Student: The target is stringent starvation protein B from Alphaproteobacteria: MQNDNNKPIINYDSLTIQAMRNLVKNVLDDVSRNGLPNKHHFYITFITNYENVEIPKDIKSNYPDEMTIVIENSFWDLLVQENNFSLKLSFDGIKKILIIPFNSLIAFSDPYANFHLKFPKLDYNETEKLNSKSTDKINIVNIKDFKKDK

The starting nanobody, numbered sequentially, is: QVQLVESGGGLVQPGGSLRLSCVASGFTFSSSSNYEDGWFRQAPGKEREGLSRIYNAPQPYTSYSDSVKGRFTISRDNAKNTVYLQMNSLKPEDTAVYYCARMDLSSGNIEYYTYWGQGTQVTVSS

Computed backbone of the complex, before any changes:
């Protein structure tokens, strides 16, 4: 089956975005096995109404579009799978399970390392357009541009 | 429009206690608001130092720097839009201007502490 009309053979923009999502997956997988290194903490923002996001209904009604979670001292059972990660967070003293696909992420931040990623918001109706050309403000994080918080 | 105002600073003897307050105003809160508040201080000739952080309810999360852990306690009253720093066992090296700050997490635009108060002076001396 031939590509439909003038599609690039190699879509570096899409591959770069996927590589950055895989970076977050690898970081979280290391944390799930080895624990969170001292002084590191993460802010993770994701689209709550994205396909296969599972969060409690009362939380989802309060956060219908986006939610940022913090991973530092009060998280449990971090598990990284092929397409998602899951963990427990405490909400009003009650531990609740969240399941978050890596494709639902829109931001990842580690302030101790001065490391910040943003991902384009994906609408499943817009996926084909994004793959063709869209990445004008996706910041590909270069480690040597990283500034440590002092 | 958006404003953080500290109060409760002053002069205190070593070993004493103070309670700082930071009142937030001008924010348009919704049930989906996501933010984190922090207390910082800056002594003359020193870099600004982060002391404590508190993530908004319903996820109660606090963190402390080693220099204040066990002596300072951060807390929050969401109904009053106020964050507190209870400072006990104060030492002369705690003398500094104390600031509260807020990081807005609601938009997925994660910028480290975009709103700052004007500061309140704490002086610990005999």

Tutor: All structures and binding effects here come from computation, not measurement.

Student: What does R53→K/S106→I do? Binder R53 lies against target H41, hydrogen-bonds to Y43 and forms a salt bridge with E72, while binder S106 grazes target E66.

Tutor: It scores below the start, which remains the incumbent. No reliable pose emerges. Lysine keeps the charge but may miss arginine's broader hydrogen bonding, though either replacement could be responsible.

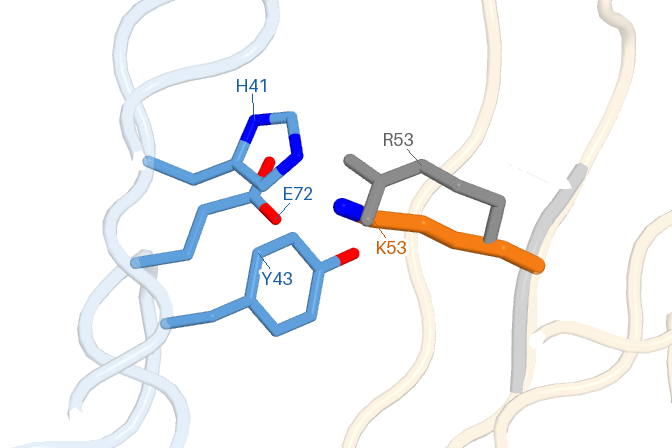
R53→K on the earlier pose, with the old side chain gray, the new one orange, and target H41, Y43 and E72 blue. Throughout, dashed lines are the polar contacts of just the one model drawn; the discussion ignores those that don't recur across predictions.

Student: And N109→Y? This CDR3 asparagine only brushes target K118.

Tutor: Predicted affinity is lower. The variant cannot be placed with confidence, and that faint original contact doesn't explain the loss.

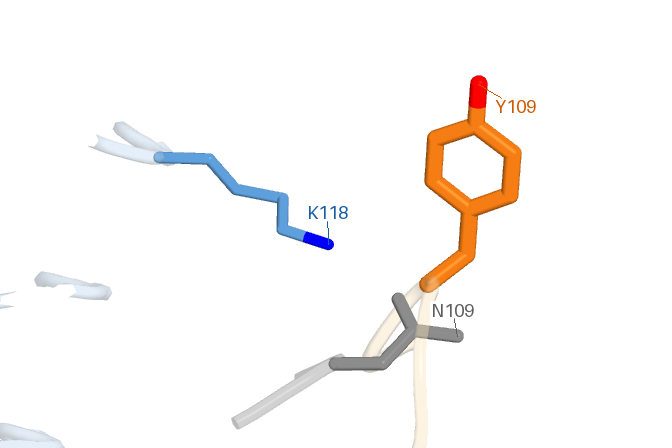
N109→Y on the earlier pose, near target K118.

Student: In CDR2, Y55 hydrogen-bonds to target T68's backbone and rests on V70. Binder Q59 bonds to target V70's backbone and touches L89. What about Y55→T/Q59→R?

Tutor: The variant underperforms in silico, with no dependable pose. Bonds to a backbone need precise reach, which a short threonine or long arginine may lack.

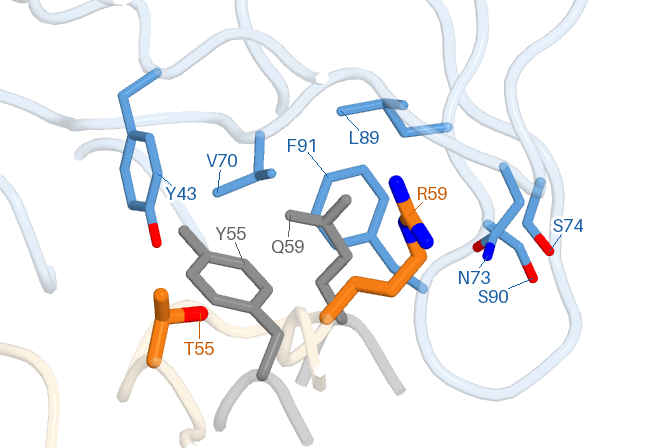
Y55→T/Q59→R near target V70, L89 and F91.

Student: Q59→N/S107→T changes that glutamine again, plus a serine that skims target E66. How does it fare?

Tutor: It scores below the incumbent, and its placement is uncertain. Asparagine's shorter amide might not reach the target backbone, but the threonine's effect isn't separated.

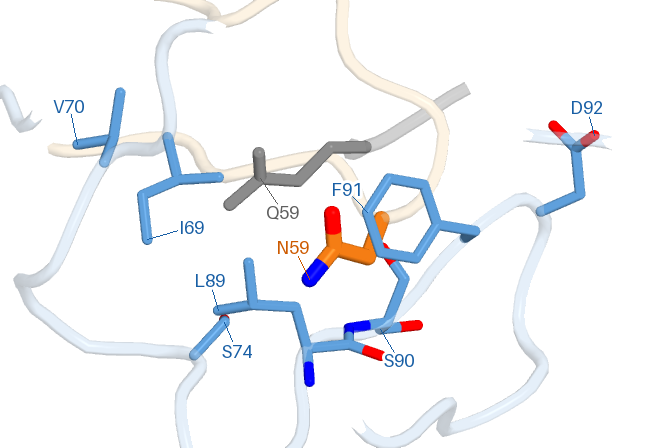
Q59→N on the earlier pose, near target V70, L89 and F91.

Student: What about Y61→N? This CDR2 tyrosine lies against target V70 and E72, hydrogen-bonding to the latter.

Tutor: It outperforms the start in silico and becomes the incumbent. N61 only grazes target V70 and S74, and binder I110 loses contact with target A107, so the contacts don't explain the gain.

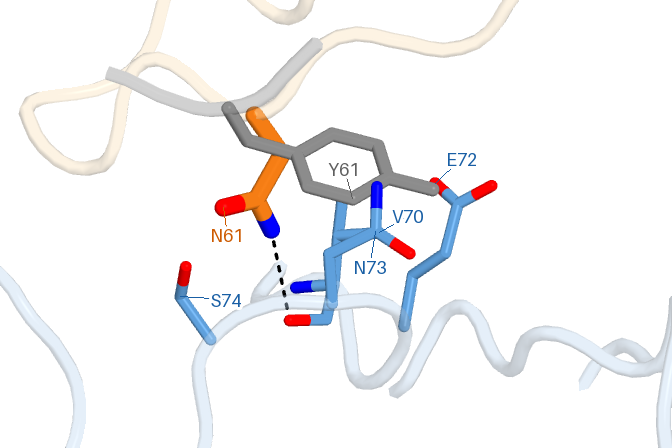
Y61→N beside target V70, E72, N73 and S74.

Student: And E111→P, at a CDR3 position with no stable target contact?

Tutor: Predicted affinity is higher, and the proline is kept. It nestles against target Y43, S109, H116 and the target's own P111, while binder S107 gains a backbone hydrogen bond to target K118. A compact nonpolar ring probably suits this ring-rich patch better than a carboxylate, and may stiffen the loop.

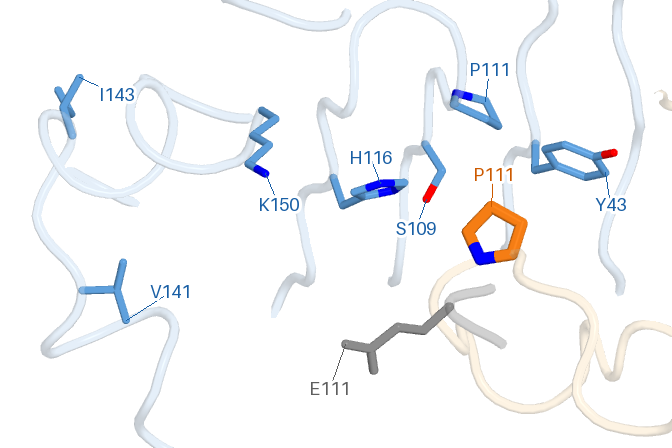
E111→P with target Y43, S109, P111 and H116.

Student: How about R53→I/Y55→F? The arginine now touches target H41 and pairs with E72, and the tyrosine rests on target V70.

Tutor: That underperforms the incumbent in silico. F55 contacts target T68 and V70, but I53 finds no lasting partner. Binder T62 and S63 also lose their hydrogen bonds to target N73 and E72. The missing salt bridge is a plausible cause, although the tyrosine hydroxyl disappears too.

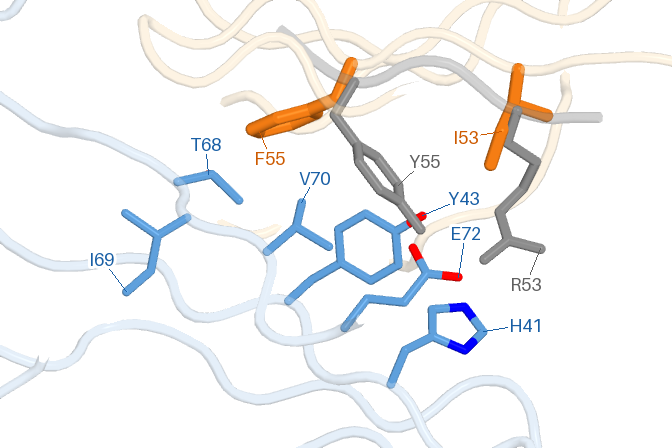
R53→I/Y55→F near target H41, T68, V70 and E72.

Student: What happens with P58→Y/I110→Y? The proline sits against target Y63 and F91, the isoleucine against target H116.

Tutor: The pair scores above the incumbent, and both replacements carry forward. Y58 hydrogen-bonds to target V70's backbone and contacts L89 and F91. Y110 spreads over target Y43, T45, T68, A107 and S109, hydrogen-bonding to T45 and A107, while binder P111 leaves target Y43 and S109. Either larger ring might help by burying more surface.

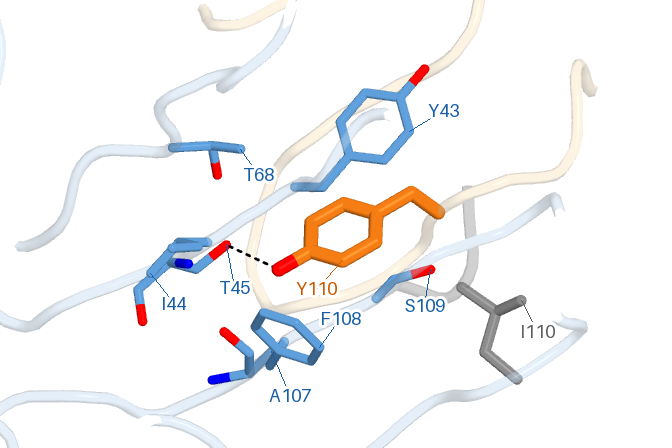
I110→Y with target Y43, T45, T68, A107 and S109.

Student: And R53→L/L105→T? R53 still engages target H41 and E72. In CDR3, L105 covers target Y43 and T68, with a backbone hydrogen bond to T68.

Tutor: Predicted affinity is far lower, and no trustworthy pose results. Leucine cannot form the salt bridge and threonine offers less nonpolar surface, so both loops may lose their grip.

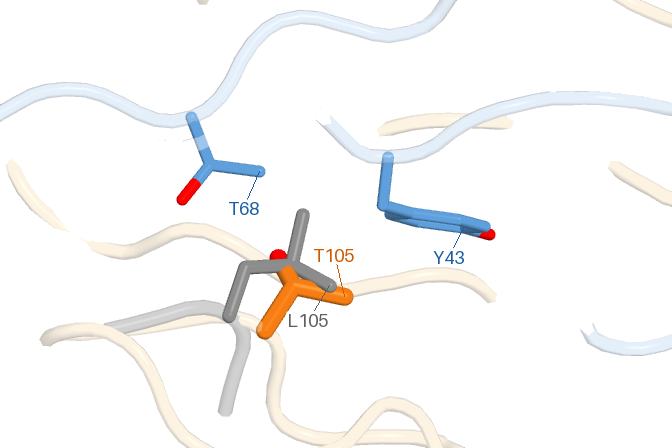
L105→T beside target Y43 and T68.

Student: What of E36→M/Y58→I? In CDR1, E36 touches and hydrogen-bonds to target Y43, while binder Y58 engages target V70, L89 and F91.

Tutor: It scores far below the incumbent. In a shifted pose, M36 still touches target Y43, and I58 meets target I59, N62, Y63 and F91. Neither keeps its predecessor's hydrogen bond, suggesting that nonpolar contact alone falls short at one or both sites.

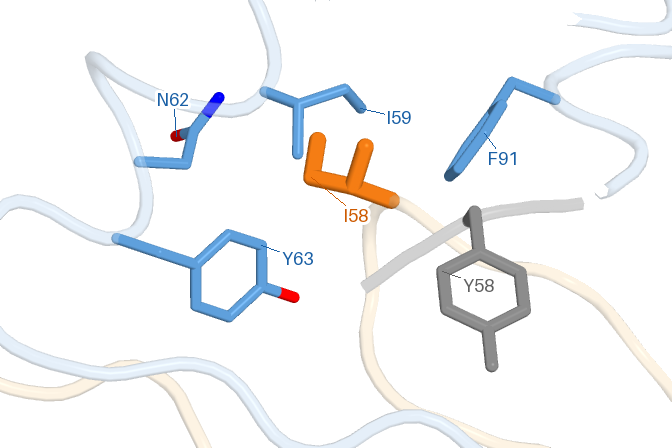
Y58→I near target I59, N62, Y63 and F91, with the old binder laid onto the new pose.

Student: How does P60→G/Y110→G do? P60 makes a backbone hydrogen bond to target S74, and Y110 covers the patch around target T45.

Tutor: It underperforms in silico. The binder moves, G60 has no steady partner, and G110 only brushes target S109. Despite new hydrogen bonds from binder Y58 and Q59, two glycines may sacrifice too much packing and rigidity.

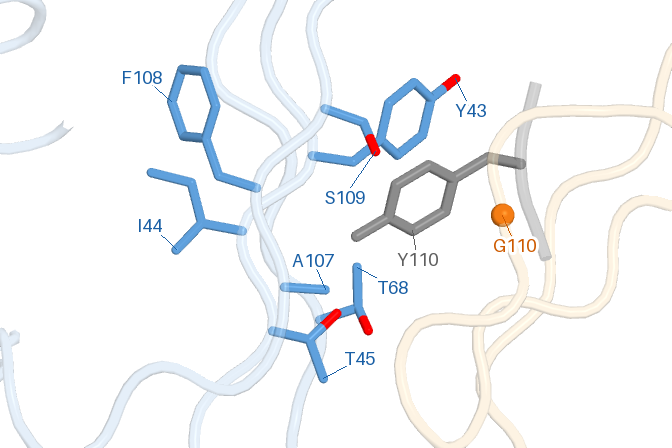
Y110→G near target Y43, T45, A107 and S109.

Student: And Y110→I alone, at that same patch?

Tutor: Predicted affinity is about unchanged, so the incumbent stays. I110 touches target H116, and binder P111 regains target Y43 and S109, perhaps compensating. The tyrosine's many contacts apparently add little overall, which points to P58→Y as the source of that pair's earlier gain.

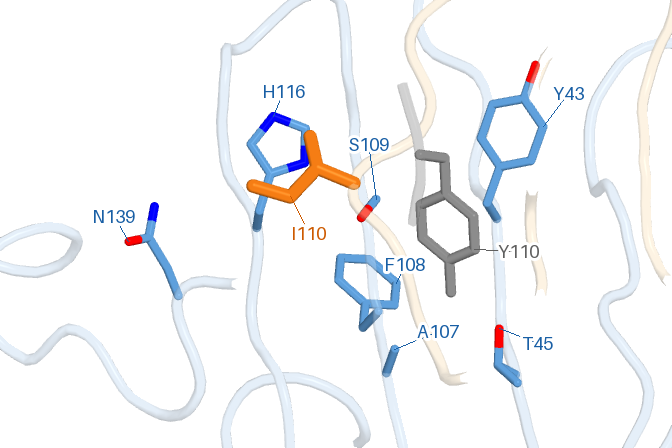
Y110→I with target Y43, T45, S109 and H116.

Student: What about P60→Q/Y110→I, again starting from the proline's bond to target S74 and the tyrosine's patch around target T45?

Tutor: This variant outperforms the incumbent in silico and takes its place. The pose shifts, and I110 rests on target H116. Q60 bonds to target S90 through backbone and side chain, touches D92 and hydrogen-bonds to G93's backbone. Since Y110→I alone is neutral, glutamine probably supplies the gain. Unlike proline, it can donate hydrogen bonds to this strand and loop.

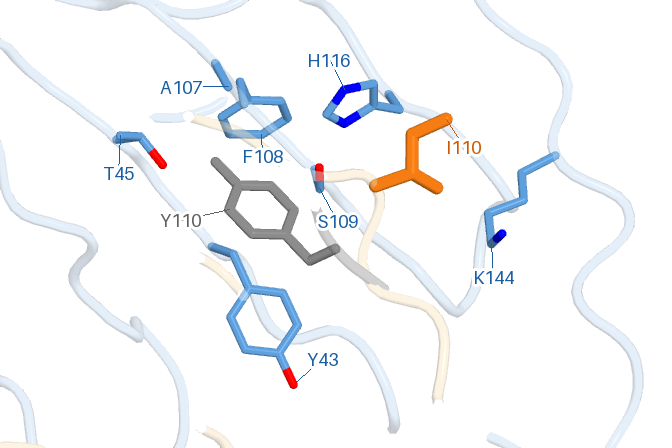
Y110→I near target T45, A107, S109 and H116.

Student: And Y55→M/L105→N? Both old residues hydrogen-bond with target T68, the tyrosine resting on target V70 and the leucine on target Y43 and T68.

Tutor: Predicted affinity is much lower. In an altered pose, M55 keeps target V70 but loses the hydrogen bond. N105 keeps its backbone bond and target Y43, but no longer packs against T68. Binder R53 also leaves target H41. Both replacements plausibly loosen the hold on the T68 strand.

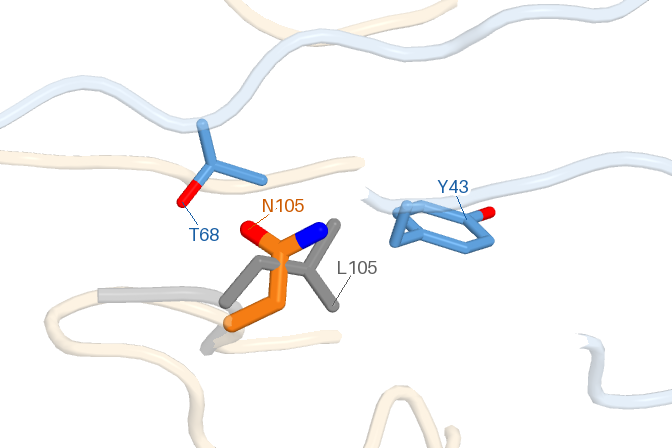
L105→N beside target Y43 and T68.

Student: How about Y55→T/Y113→R? Y55 holds target T68 and V70, whereas binder Y113 has no persistent target contact.

Tutor: It scores far below the incumbent, without a credible pose. Threonine is probably too short to do Y55's job. Every variant replacing Y55 loses ground, though always alongside another replacement.

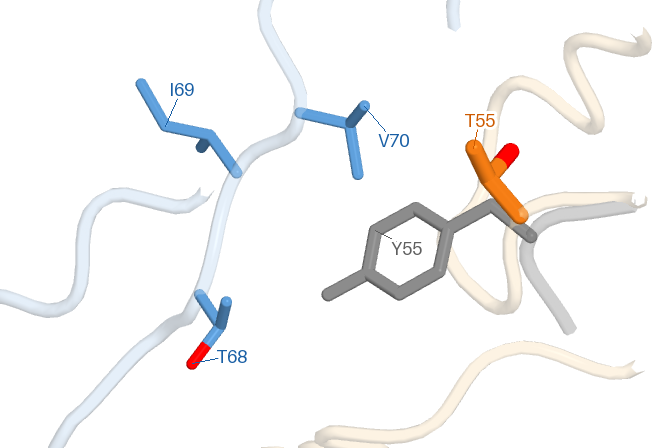
Y55→T on the earlier pose, near target T68, I69 and V70.

Student: What does N34→Y/E36→D do in CDR1? N34 touches target T68 and bonds to its backbone, and E36 touches and bonds to target Y43.

Tutor: It underperforms in silico by a wide margin. Y34 lies against target Y63 instead, and D36 keeps its hydrogen bond but not its packing. The pose moves, costing binder Y55, Y58 and Q60 hydrogen bonds. Added bulk at 34 or shorter reach at 36 may pull the interface out of register.

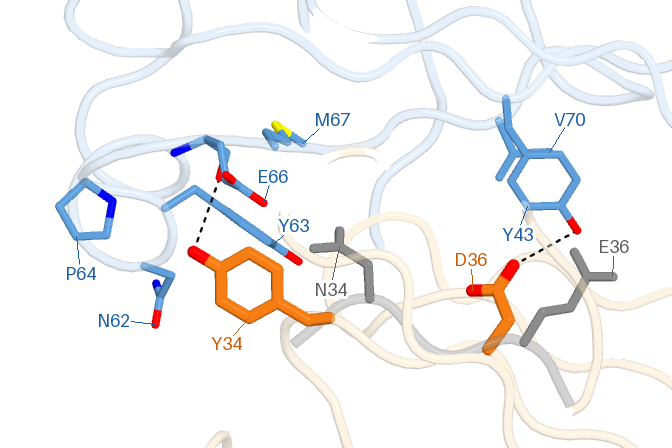
N34→Y/E36→D near target Y43, Y63 and E66.

Student: Which design ranks highest overall?

Tutor: The one carrying P58→Y/P60→Q/Y61→N/E111→P, with isoleucine back at 110. It scores far above the start, and its interface is confidently predicted: QVQLVESGGGLVQPGGSLRLSCVASGFTFSSSSNYEDGWFRQAPGKEREGLSRIYNAYQQNTSYSDSVKGRFTISRDNAKNTVYLQMNSLKPEDTAVYYCARMDLSSGNIPYYTYWGQGTQVTVSS

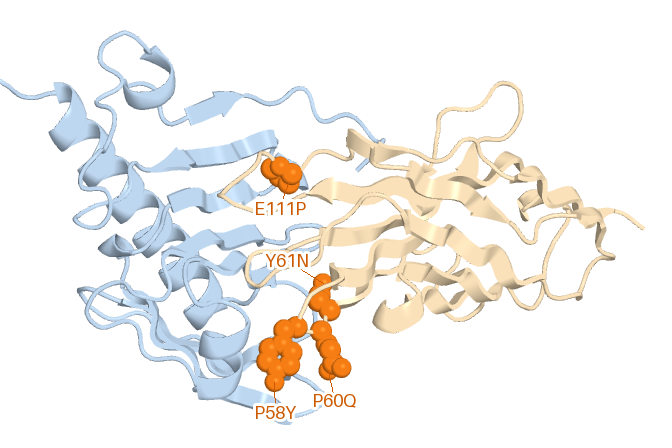
The final complex, with the target pale blue, the binder pale orange and side chains that differ from the start as orange spheres.

Student: So what does this target want from a binder?

Tutor: In CDR2, the predictions favor tyrosine at 58 against target I59, Y63 and F91, and glutamine at 60 to bond with target S90 and G93. They also favor asparagine at 61, which in the final pose bonds to target E72 and N73. In CDR3, they prefer proline to glutamate at 111, against target Y43, S109 and P111, while binder position 110 accepts isoleucine or tyrosine.

They also favor keeping binder N34, Y55 and Q59 bonded to the backbone of target T68 and V70, binder E36 and the nonpolar L105 on target Y43, and binder R53 paired with target E72. That evidence comes from paired replacements, so each residue's share is uncertain. The changes to avoid, as modelled, are shortening those side chains, removing their polar groups, putting tyrosine at 34 or 109, and placing glycine at both 60 and 110.